# Minibinder design against bacterial DNA protection during starvation protein

The target is the bacterial DNA protection during starvation protein.

Target sequence: MKTSIGIKDADLKKVAKLLNVLLADEHILYMKTRNAHWNVEGADFHAAHLFLESQYDELAEVIDEIAERVRTLGHYAVGTFDKYLKLTRLTESTSEKTDSQSYYKELLADHEAIAMALRADISVVEETADNGTEDFLVGLLEKHEKMAWMLRAHFIK

Starting binder sequence: MDFFDVLDEREENPDFDIDTFIEKLLNLPDGPHADAYREYAAAQAARRAEERERAERLGLPVI

Here is the predicted structure of the unmutated complex.
């Protein structure tokens, strides 16, 4: 059944496309965060292990919310790794180091990249009637800014 | 040309890597939202250049 929620079909398609790119980004970041959680080593292992778990748990919730927003707009969420790799604005991990600070630096950069991408995506959605997606993206921006702060706080400089 | 045109080009070309994507966004012509995507691209280009320089200095694999 087609949606009738006061948003033009062309704008529904455009916003769904942006959300699916973001969905890809979040899956890449989720897996990088899980990889760090599994493989971190060092004297701070226990704290790092739990901290990284708290972050990917939040990302798992974010992932579900994005996919369901795509469905709410009447489009299908992307659900294959192959498509995620072709859509994402992030890169998979290149680090061979397993210390917490190396992982945190990589993850921090990704959260900051997503925050900047979200600011650009919000400007696109602002031109549509999709006030709901605009508000949703602003909420995600705040979440990523907070998660970035939590990572950044591990660095003295 | 806009962000969506670059996305379409990437989907059509399986060898279109992230550095090509960043370069395309960095060179978006003036237009709606172009400044925001160029700003994102400039930040990512700078970060990746710093990562390459650090990797070379430390003898690590270069991206």
């Amino acid at each position: 059944m087609k949606t009738s929620i006061g948003i033009k079909d062309a704008d529904l398609k455009k916003v769904a496309k942006l959300l699916n790119v973001l969905l890809a980004d979040e899956h890449i970041l989720y897996m990088k965060t899980r990889n760090a959680h599994w493989n971190v080593e060092g004297a701070d292992f226990h704290a790092a292990h739990l901290f990284l778990e708290s972050q990917y748990d939040e990302l798992a919730e974010v992932i579900d919310e994005i996919a369901e927003r795509v469905r709410t707009l009447g489009h299908y969420a992307v659900g294959t790794f192959d498509k995620y790799l072709k859509l994402t604005r992030l890169t998979e991990s290149t680090s061979e180091k397993t210390d917490s600070q190396s992982y945190y630096k990589e993850l921090l950069a990704d959260h900051e990249a997503i925050a900047m991408a979200l600011r650009a995506d919000i400007s696109v959605v602002e031109e549509t009637a999709d006030n709901g997606t605009e508000d949703f993206l602003v909420g995600l921006l705040e979440k990523h800014e907070k998660m970035a702060w939590m990572l950044r706080a591990h660095f003295i400089k | 040309m806009d962000f969506f045109d670059v996305l379409d080009e990437r989907e059509e070309n399986p060898d279109f890597d992230i550095d090509t994507f960043i370069e395309k966004l960095l060179n978006l012509p003036d237009g709606p939202h172009a400044d925001a995507y160029r700003e994102y691209a400039a930040a990512q280009a700078a970060r990746r250049a710093e990562e390459r320089e650090r990797a070379e200095r430390l003898g690590l694999p270069v991206i």

All structures and binding changes described here are computational predictions, not experimental observations.

## The binder's first helix at target K86 and T88

The first mutant carries R10Q in binder helix 1, where the arginine hydrogen-bonds to the backbone of target K86 and T88. Computed binding goes down sharply, and the mutant cannot be placed reliably on the target. Glutamine can also donate hydrogen bonds, but it probably lacks the reach and charged tip that suit arginine to backbone carbonyls.

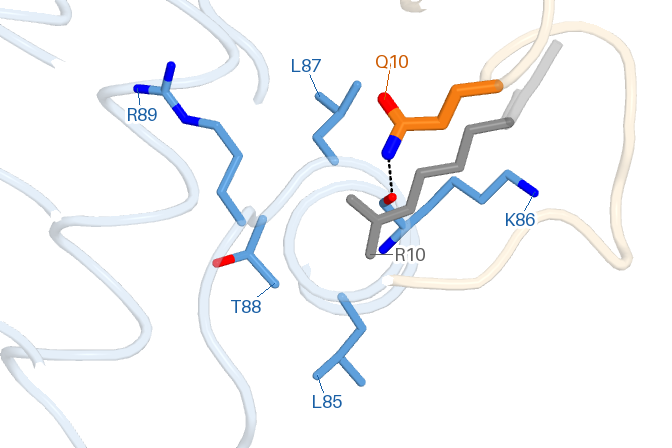
Binder R10Q beside target L85 to R89, with the old side chain gray, the new one orange and target residues blue. Here and below, any dashes link polar atoms that lie close in one sampled model; the discussion ignores those that don't recur across predictions.

## The binder's third helix along target A113 to V124

Y40E replaces a helix 3 tyrosine that covers target A113, M116 and A117 and hydrogen-bonds to the backbone of R89. Against the starting design, computed binding goes down. Glutamate keeps only M116 and A117, although binder Q44 takes over the backbone bond. A charged group is likely a poor substitute for a ring on this nonpolar patch.

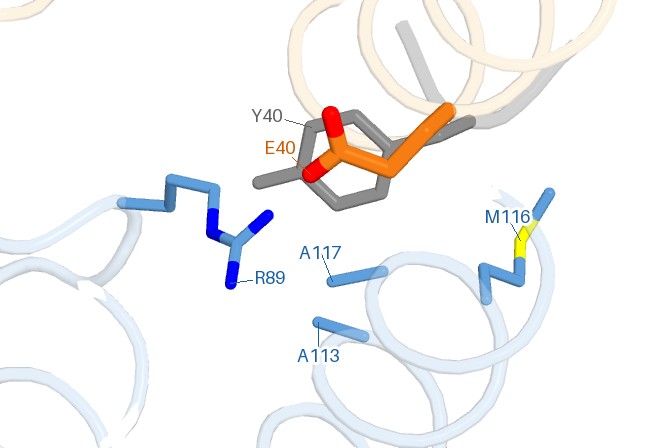
Binder Y40E with target R89, A113, M116 and A117.

Binder Y37 rests against target A120 and V124 and hydrogen-bonds to D121. With Y37W, computed binding goes down. Tryptophan retains A120 alone, which suggests that the site suits the shape of tyrosine and the placement of its hydroxyl.

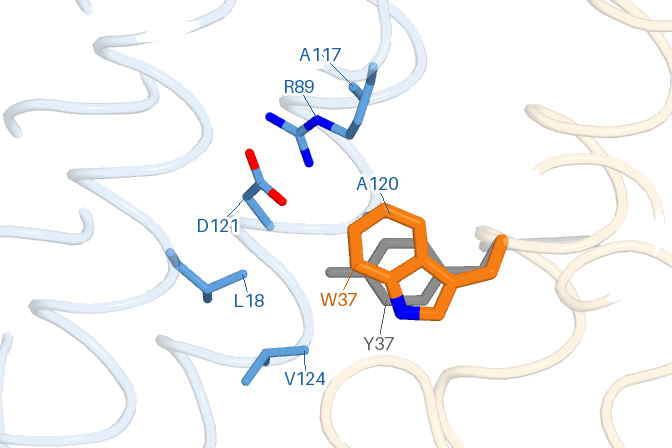
Binder Y37W near target A120, D121 and V124.

The next mutant pairs A36L, at a helix 3 alanine touching target A120, with V62L, at a tail position that has no lasting target contact. Computed binding goes up, and both mutations enter the running best. Binder L36 still meets A120, while binder R10 and Y40 gain contacts around target L85 to R89. Leucine may cover the small target alanine more fully, but neither mutation is tested alone.

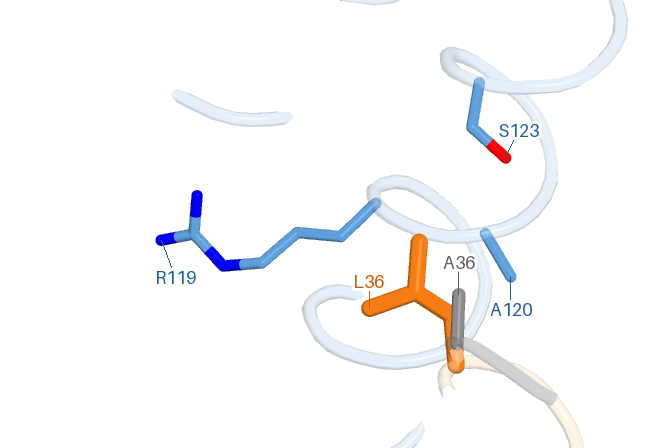
Binder A36L with target R119, A120 and S123.

Y40W changes the tyrosine that now lies against target R89, A113, M116 and A117 and bonds to the R89 backbone. Computed binding goes up, so the running best takes on W40. Tryptophan keeps the packing with R89, M116 and A117 and hydrogen-bonds to the backbone of A113 instead. Its broader ring plausibly covers the nonpolar surface better while still offering a donor.

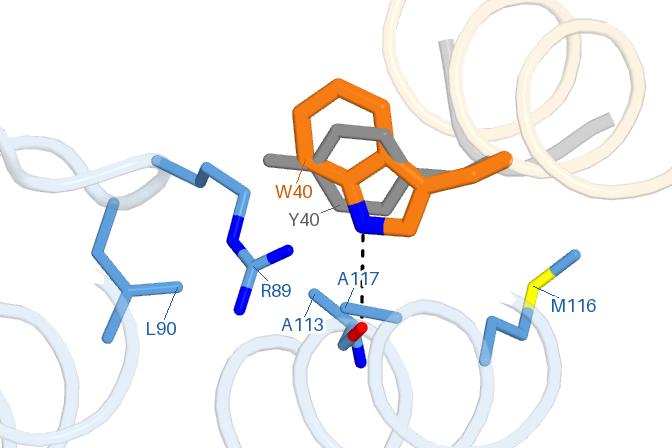
Binder Y40W among target R89, A113, M116 and A117.

E39D shortens a helix 3 glutamate that only grazes target M116. Computed binding holds about level, and the mutation is not kept. Aspartate is just as peripheral, so length seems to matter little here.

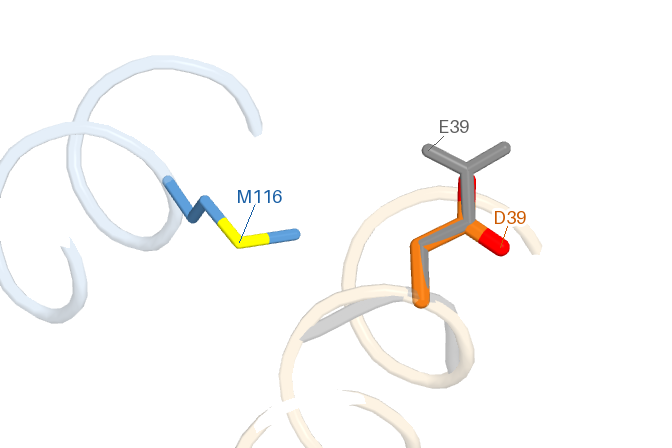
Binder E39D beside target M116.

F21P, E39M and W40S come together. Binder F21, in helix 2, leans on target R89, E39 skirts M116, and W40 spans R89 and the A113 to A117 patch. Computed binding goes down steeply, leaving no dependable model of the complex. Serine gives up the large ring, and proline may distort helix 2, but their effects cannot be separated from each other or from E39M.

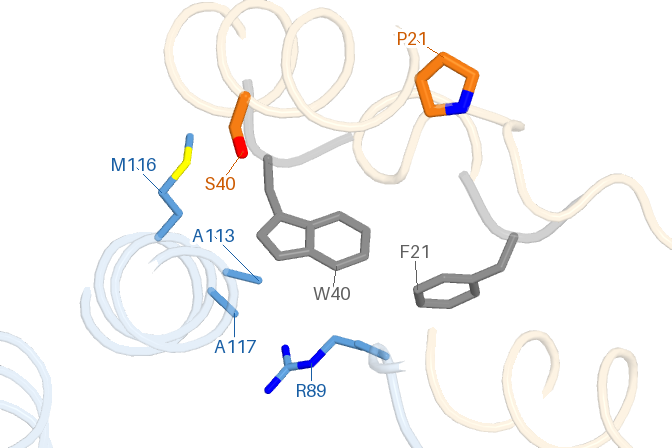
Binder W40S and F21P laid onto the earlier design's pose, with target R89, A113, M116 and A117.

## The binder's first and second helices at target K14 to V21 and K86 to T91

F4D alters a helix 1 phenylalanine lodged among target K14, K17, L18 and V124, while R48N alters a helix 3 arginine at the fringe of target T91. Computed binding goes down by a wide margin. Binder D4 forms a salt bridge with K17 but loses the ring's packing, and N48 stays marginal. The likely cause is lost nonpolar contact, which an exposed charge pair seldom repays.

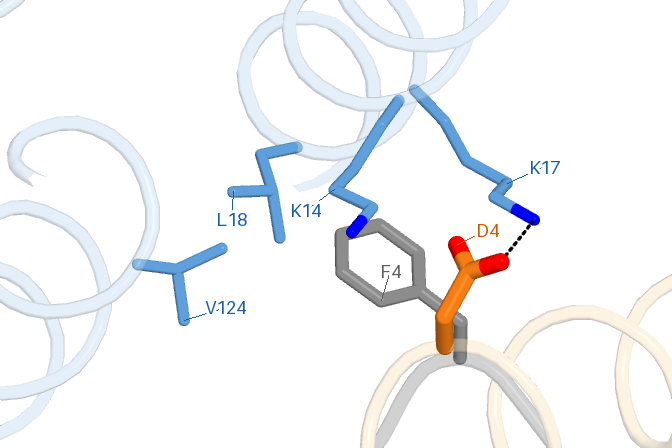
Binder F4D with target K14, K17, L18 and V124.

In the running best, R10 bonds to the backbone of target K86, L87 and T88, and binder F21 lies against target R89. Combining R10M with F21Y sends computed binding far down. Methionine touches L87 but cannot make those hydrogen bonds, whereas tyrosine preserves the R89 contact. Taken with R10Q, this points to the missing arginine, though a cost from F21Y is not excluded.

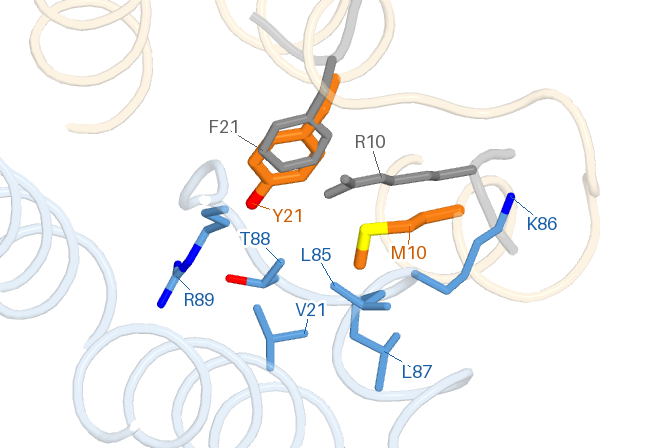
Binder R10M and F21Y with target V21 and L85 to R89.

F4L replaces the ring that meets target K14, K17, L18 and V124, and I18V trims a helix 2 residue touching target R89 and T91. For this pair, computed binding goes down. Leucine keeps only K14 and L18, and valine only T91. Both remain hydrophobic, so the loss probably reflects reduced size at one or both sites.

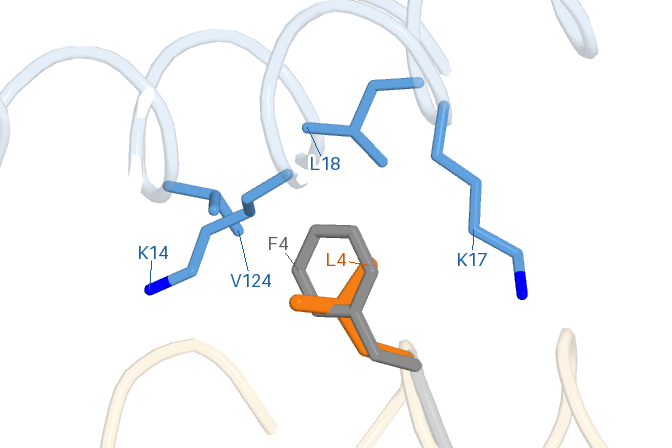
Binder F4L with target K14, K17, L18 and V124.

## The interface rim and the binder's tail

E39A and P61K change binder residues that lightly brush target M116 and E96, respectively. Computed binding is essentially unchanged, and the running best stands. Alanine stays at the margin and the tail lysine finds no steady partner, consistent with neither position contributing much.

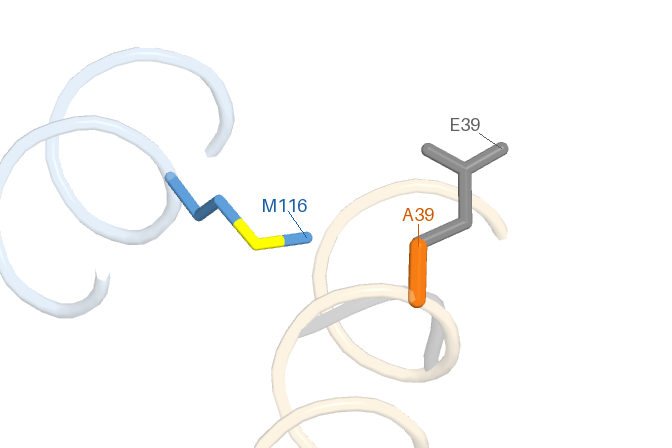
Binder E39A beside target M116.

The binder's last residue, I63, makes only glancing contact with target T94. I63R leaves computed binding about where it was and is not adopted here. Arginine does settle against T94 and hydrogen-bond to it and T91, while binder H33 loses its bond to the target S123 backbone. New bonds from a flexible end may gain little over bonds to water.

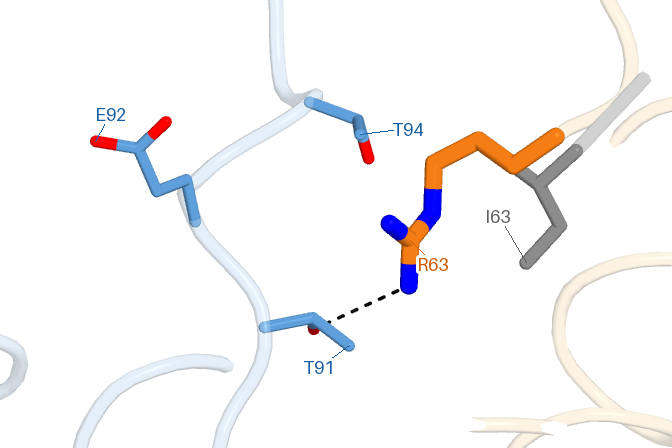
Binder I63R with target T91, E92 and T94.

## Target L18 and V21, and the charged flank at K97 to E106

Another mutant combines L7E, A43K and R54G. Binder L7, in helix 1, contacts target K17 and V21, while in helix 3, A43 touches target M116 and R54 sits near the like charge of target K105. Computed binding goes down heavily. The binder shifts, and none of the new residues holds a target contact. Charges at formerly nonpolar contacts are a plausible cause, and glycine may loosen the helix, but no single mutation can be blamed.

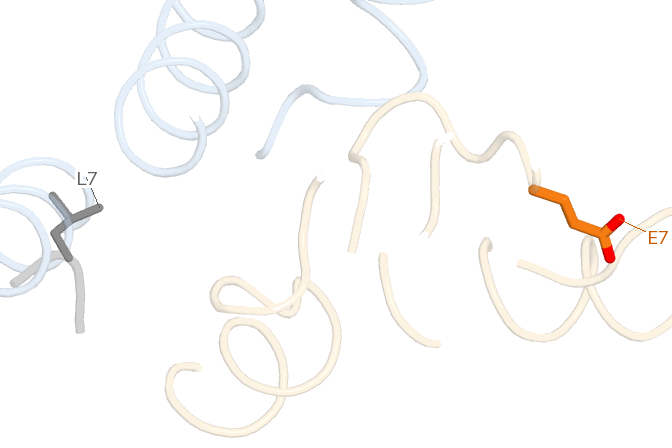
Binder L7E, with the old binder laid onto the new pose and no target residue near enough to draw.

F3Y, R54E and I63R change, in turn, a helix 1 ring on target L18, the arginine near target K105, and the isoleucine grazing target T94. Computed binding goes up, and all three join the running best. Binder Y3 keeps L18 and adds a hydrogen bond to target R89. E54 trades a likely repulsion for a salt bridge with target K97. R63 lies against T94, bonds to T91 and pairs with target E106. Since I63R alone made little difference, the gain probably needs F3Y, R54E or both.

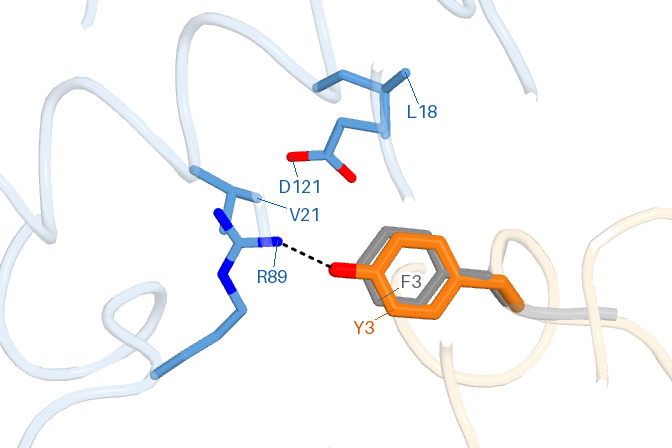
Binder F3Y with target L18, V21, R89 and D121.

## The target's M116 patch and neighboring loop

E39A, at the edge of target M116, now accompanies W40Y, which replaces the tryptophan that covers target R89, M116 and A117 and bonds to the A113 backbone. Computed binding goes down. Tyrosine resumes its bond to the R89 backbone and its contact with A113, M116 and A117. Because E39A appeared harmless earlier and Y40W helped on its own, the smaller ring is the likely cause.

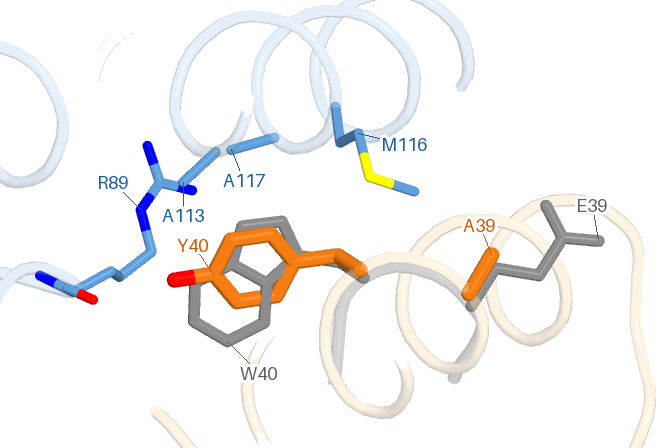
Binder W40Y and E39A with target R89, A113, M116 and A117.

E39D and E51Q alter helix 3 glutamates, the first scarcely reaching target M116 and the second without a stable partner. Computed binding hardly moves, and neither is retained. Neither new side chain engages the target any further, which likely explains the indifference.

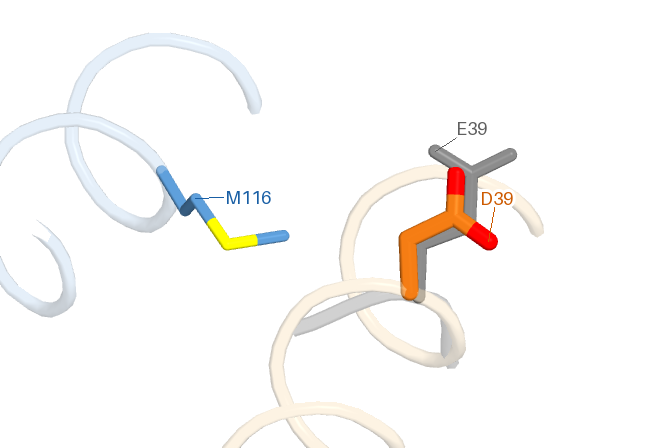
Binder E39D next to target M116.

P61K, on its own, changes a tail proline that has no persistent target contact in the running best. Computed binding stays much the same, so the proline remains. Lysine also finds no partner. Binder R63 loses its hydrogen bond to target T91, as in the previous mutant, suggesting that this bond is dispensable.

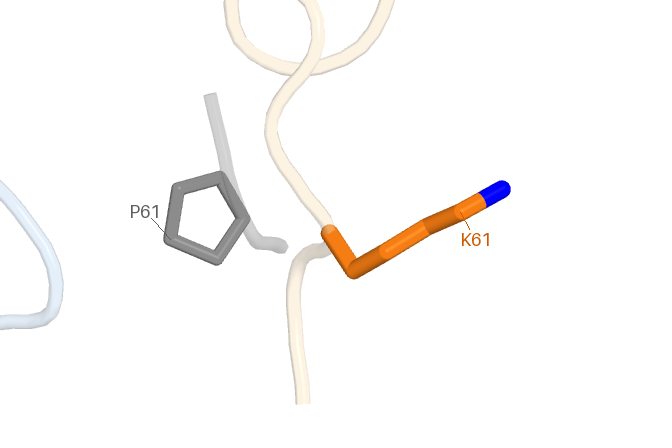
Binder P61K, with no target residue near enough to draw.

I18L, E39D and Q44N are combined next. Binder I18 contacts target R89 and T91, while E39 and Q44 in helix 3 only skim target M116 and A113. Here computed binding goes down. Leucine keeps R89 but loses T91, the other two stay peripheral, and binder R47 loses a salt bridge with target D110. Isoleucine's shape may be what spans both loop residues, as valine also failed to, but neither replacement is tested alone.

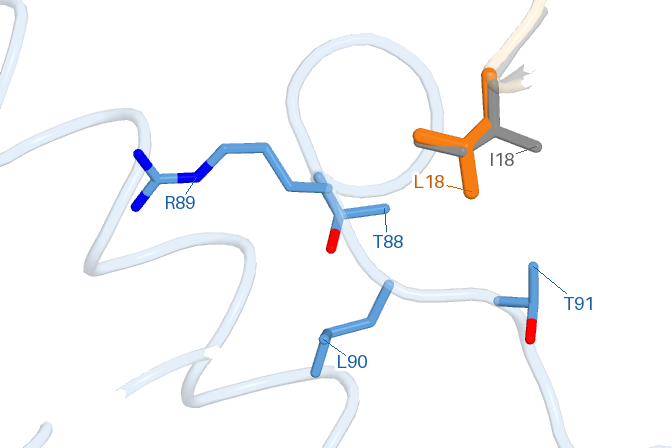
Binder I18L with target T88, R89, L90 and T91.

## The interface as a whole

The best design carries F3Y, A36L, Y40W, R54E, V62L and I63R. From the start to this design, computed binding goes up greatly, and the interface is predicted with confidence.

Final binder sequence: MDYFDVLDEREENPDFDIDTFIEKLLNLPDGPHADLYREWAAAQAARRAEEREEAERLGLPLR

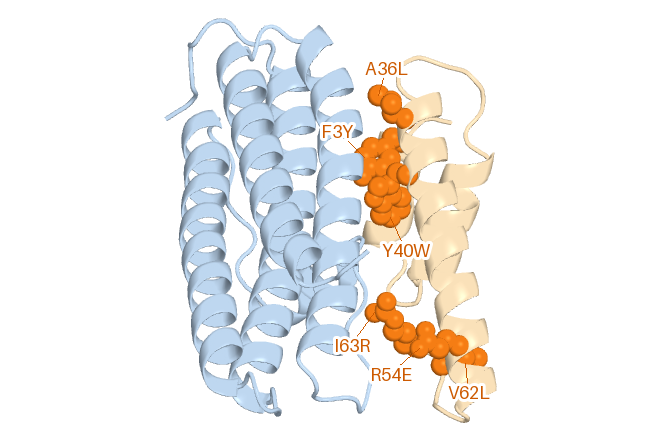
The final complex, with the target pale blue, the binder pale orange and side chains that differ from the start as orange spheres.

The predictions favor a binder that covers the nonpolar faces of the target's helices and hydrogen-bonds to the backbone at K86 to T88. Single mutations give the clearest evidence: arginine at binder position 10 for that backbone, tyrosine at 37 for target A120, D121 and V124, and tryptophan at 40 for the patch around target M116. Combined mutations suggest keeping binder F4, L7, I18 and A43 as fitted nonpolar contacts. Binder F21 on target R89 and H33 at target S123 to E127 persist, though their individual worth is unknown.

Around this core, the predictions favor leucine at binder position 36, tyrosine at 3, glutamate at 54 facing target K97, and arginine at 63 facing target E106, each supported only as part of a group. Binder positions 39, 51 and 61 appear tolerant. The changes to avoid, as modelled, are putting charges on nonpolar contacts, shrinking the rings at 4 or 40, enlarging the ring at 37, and giving up the arginine at 10.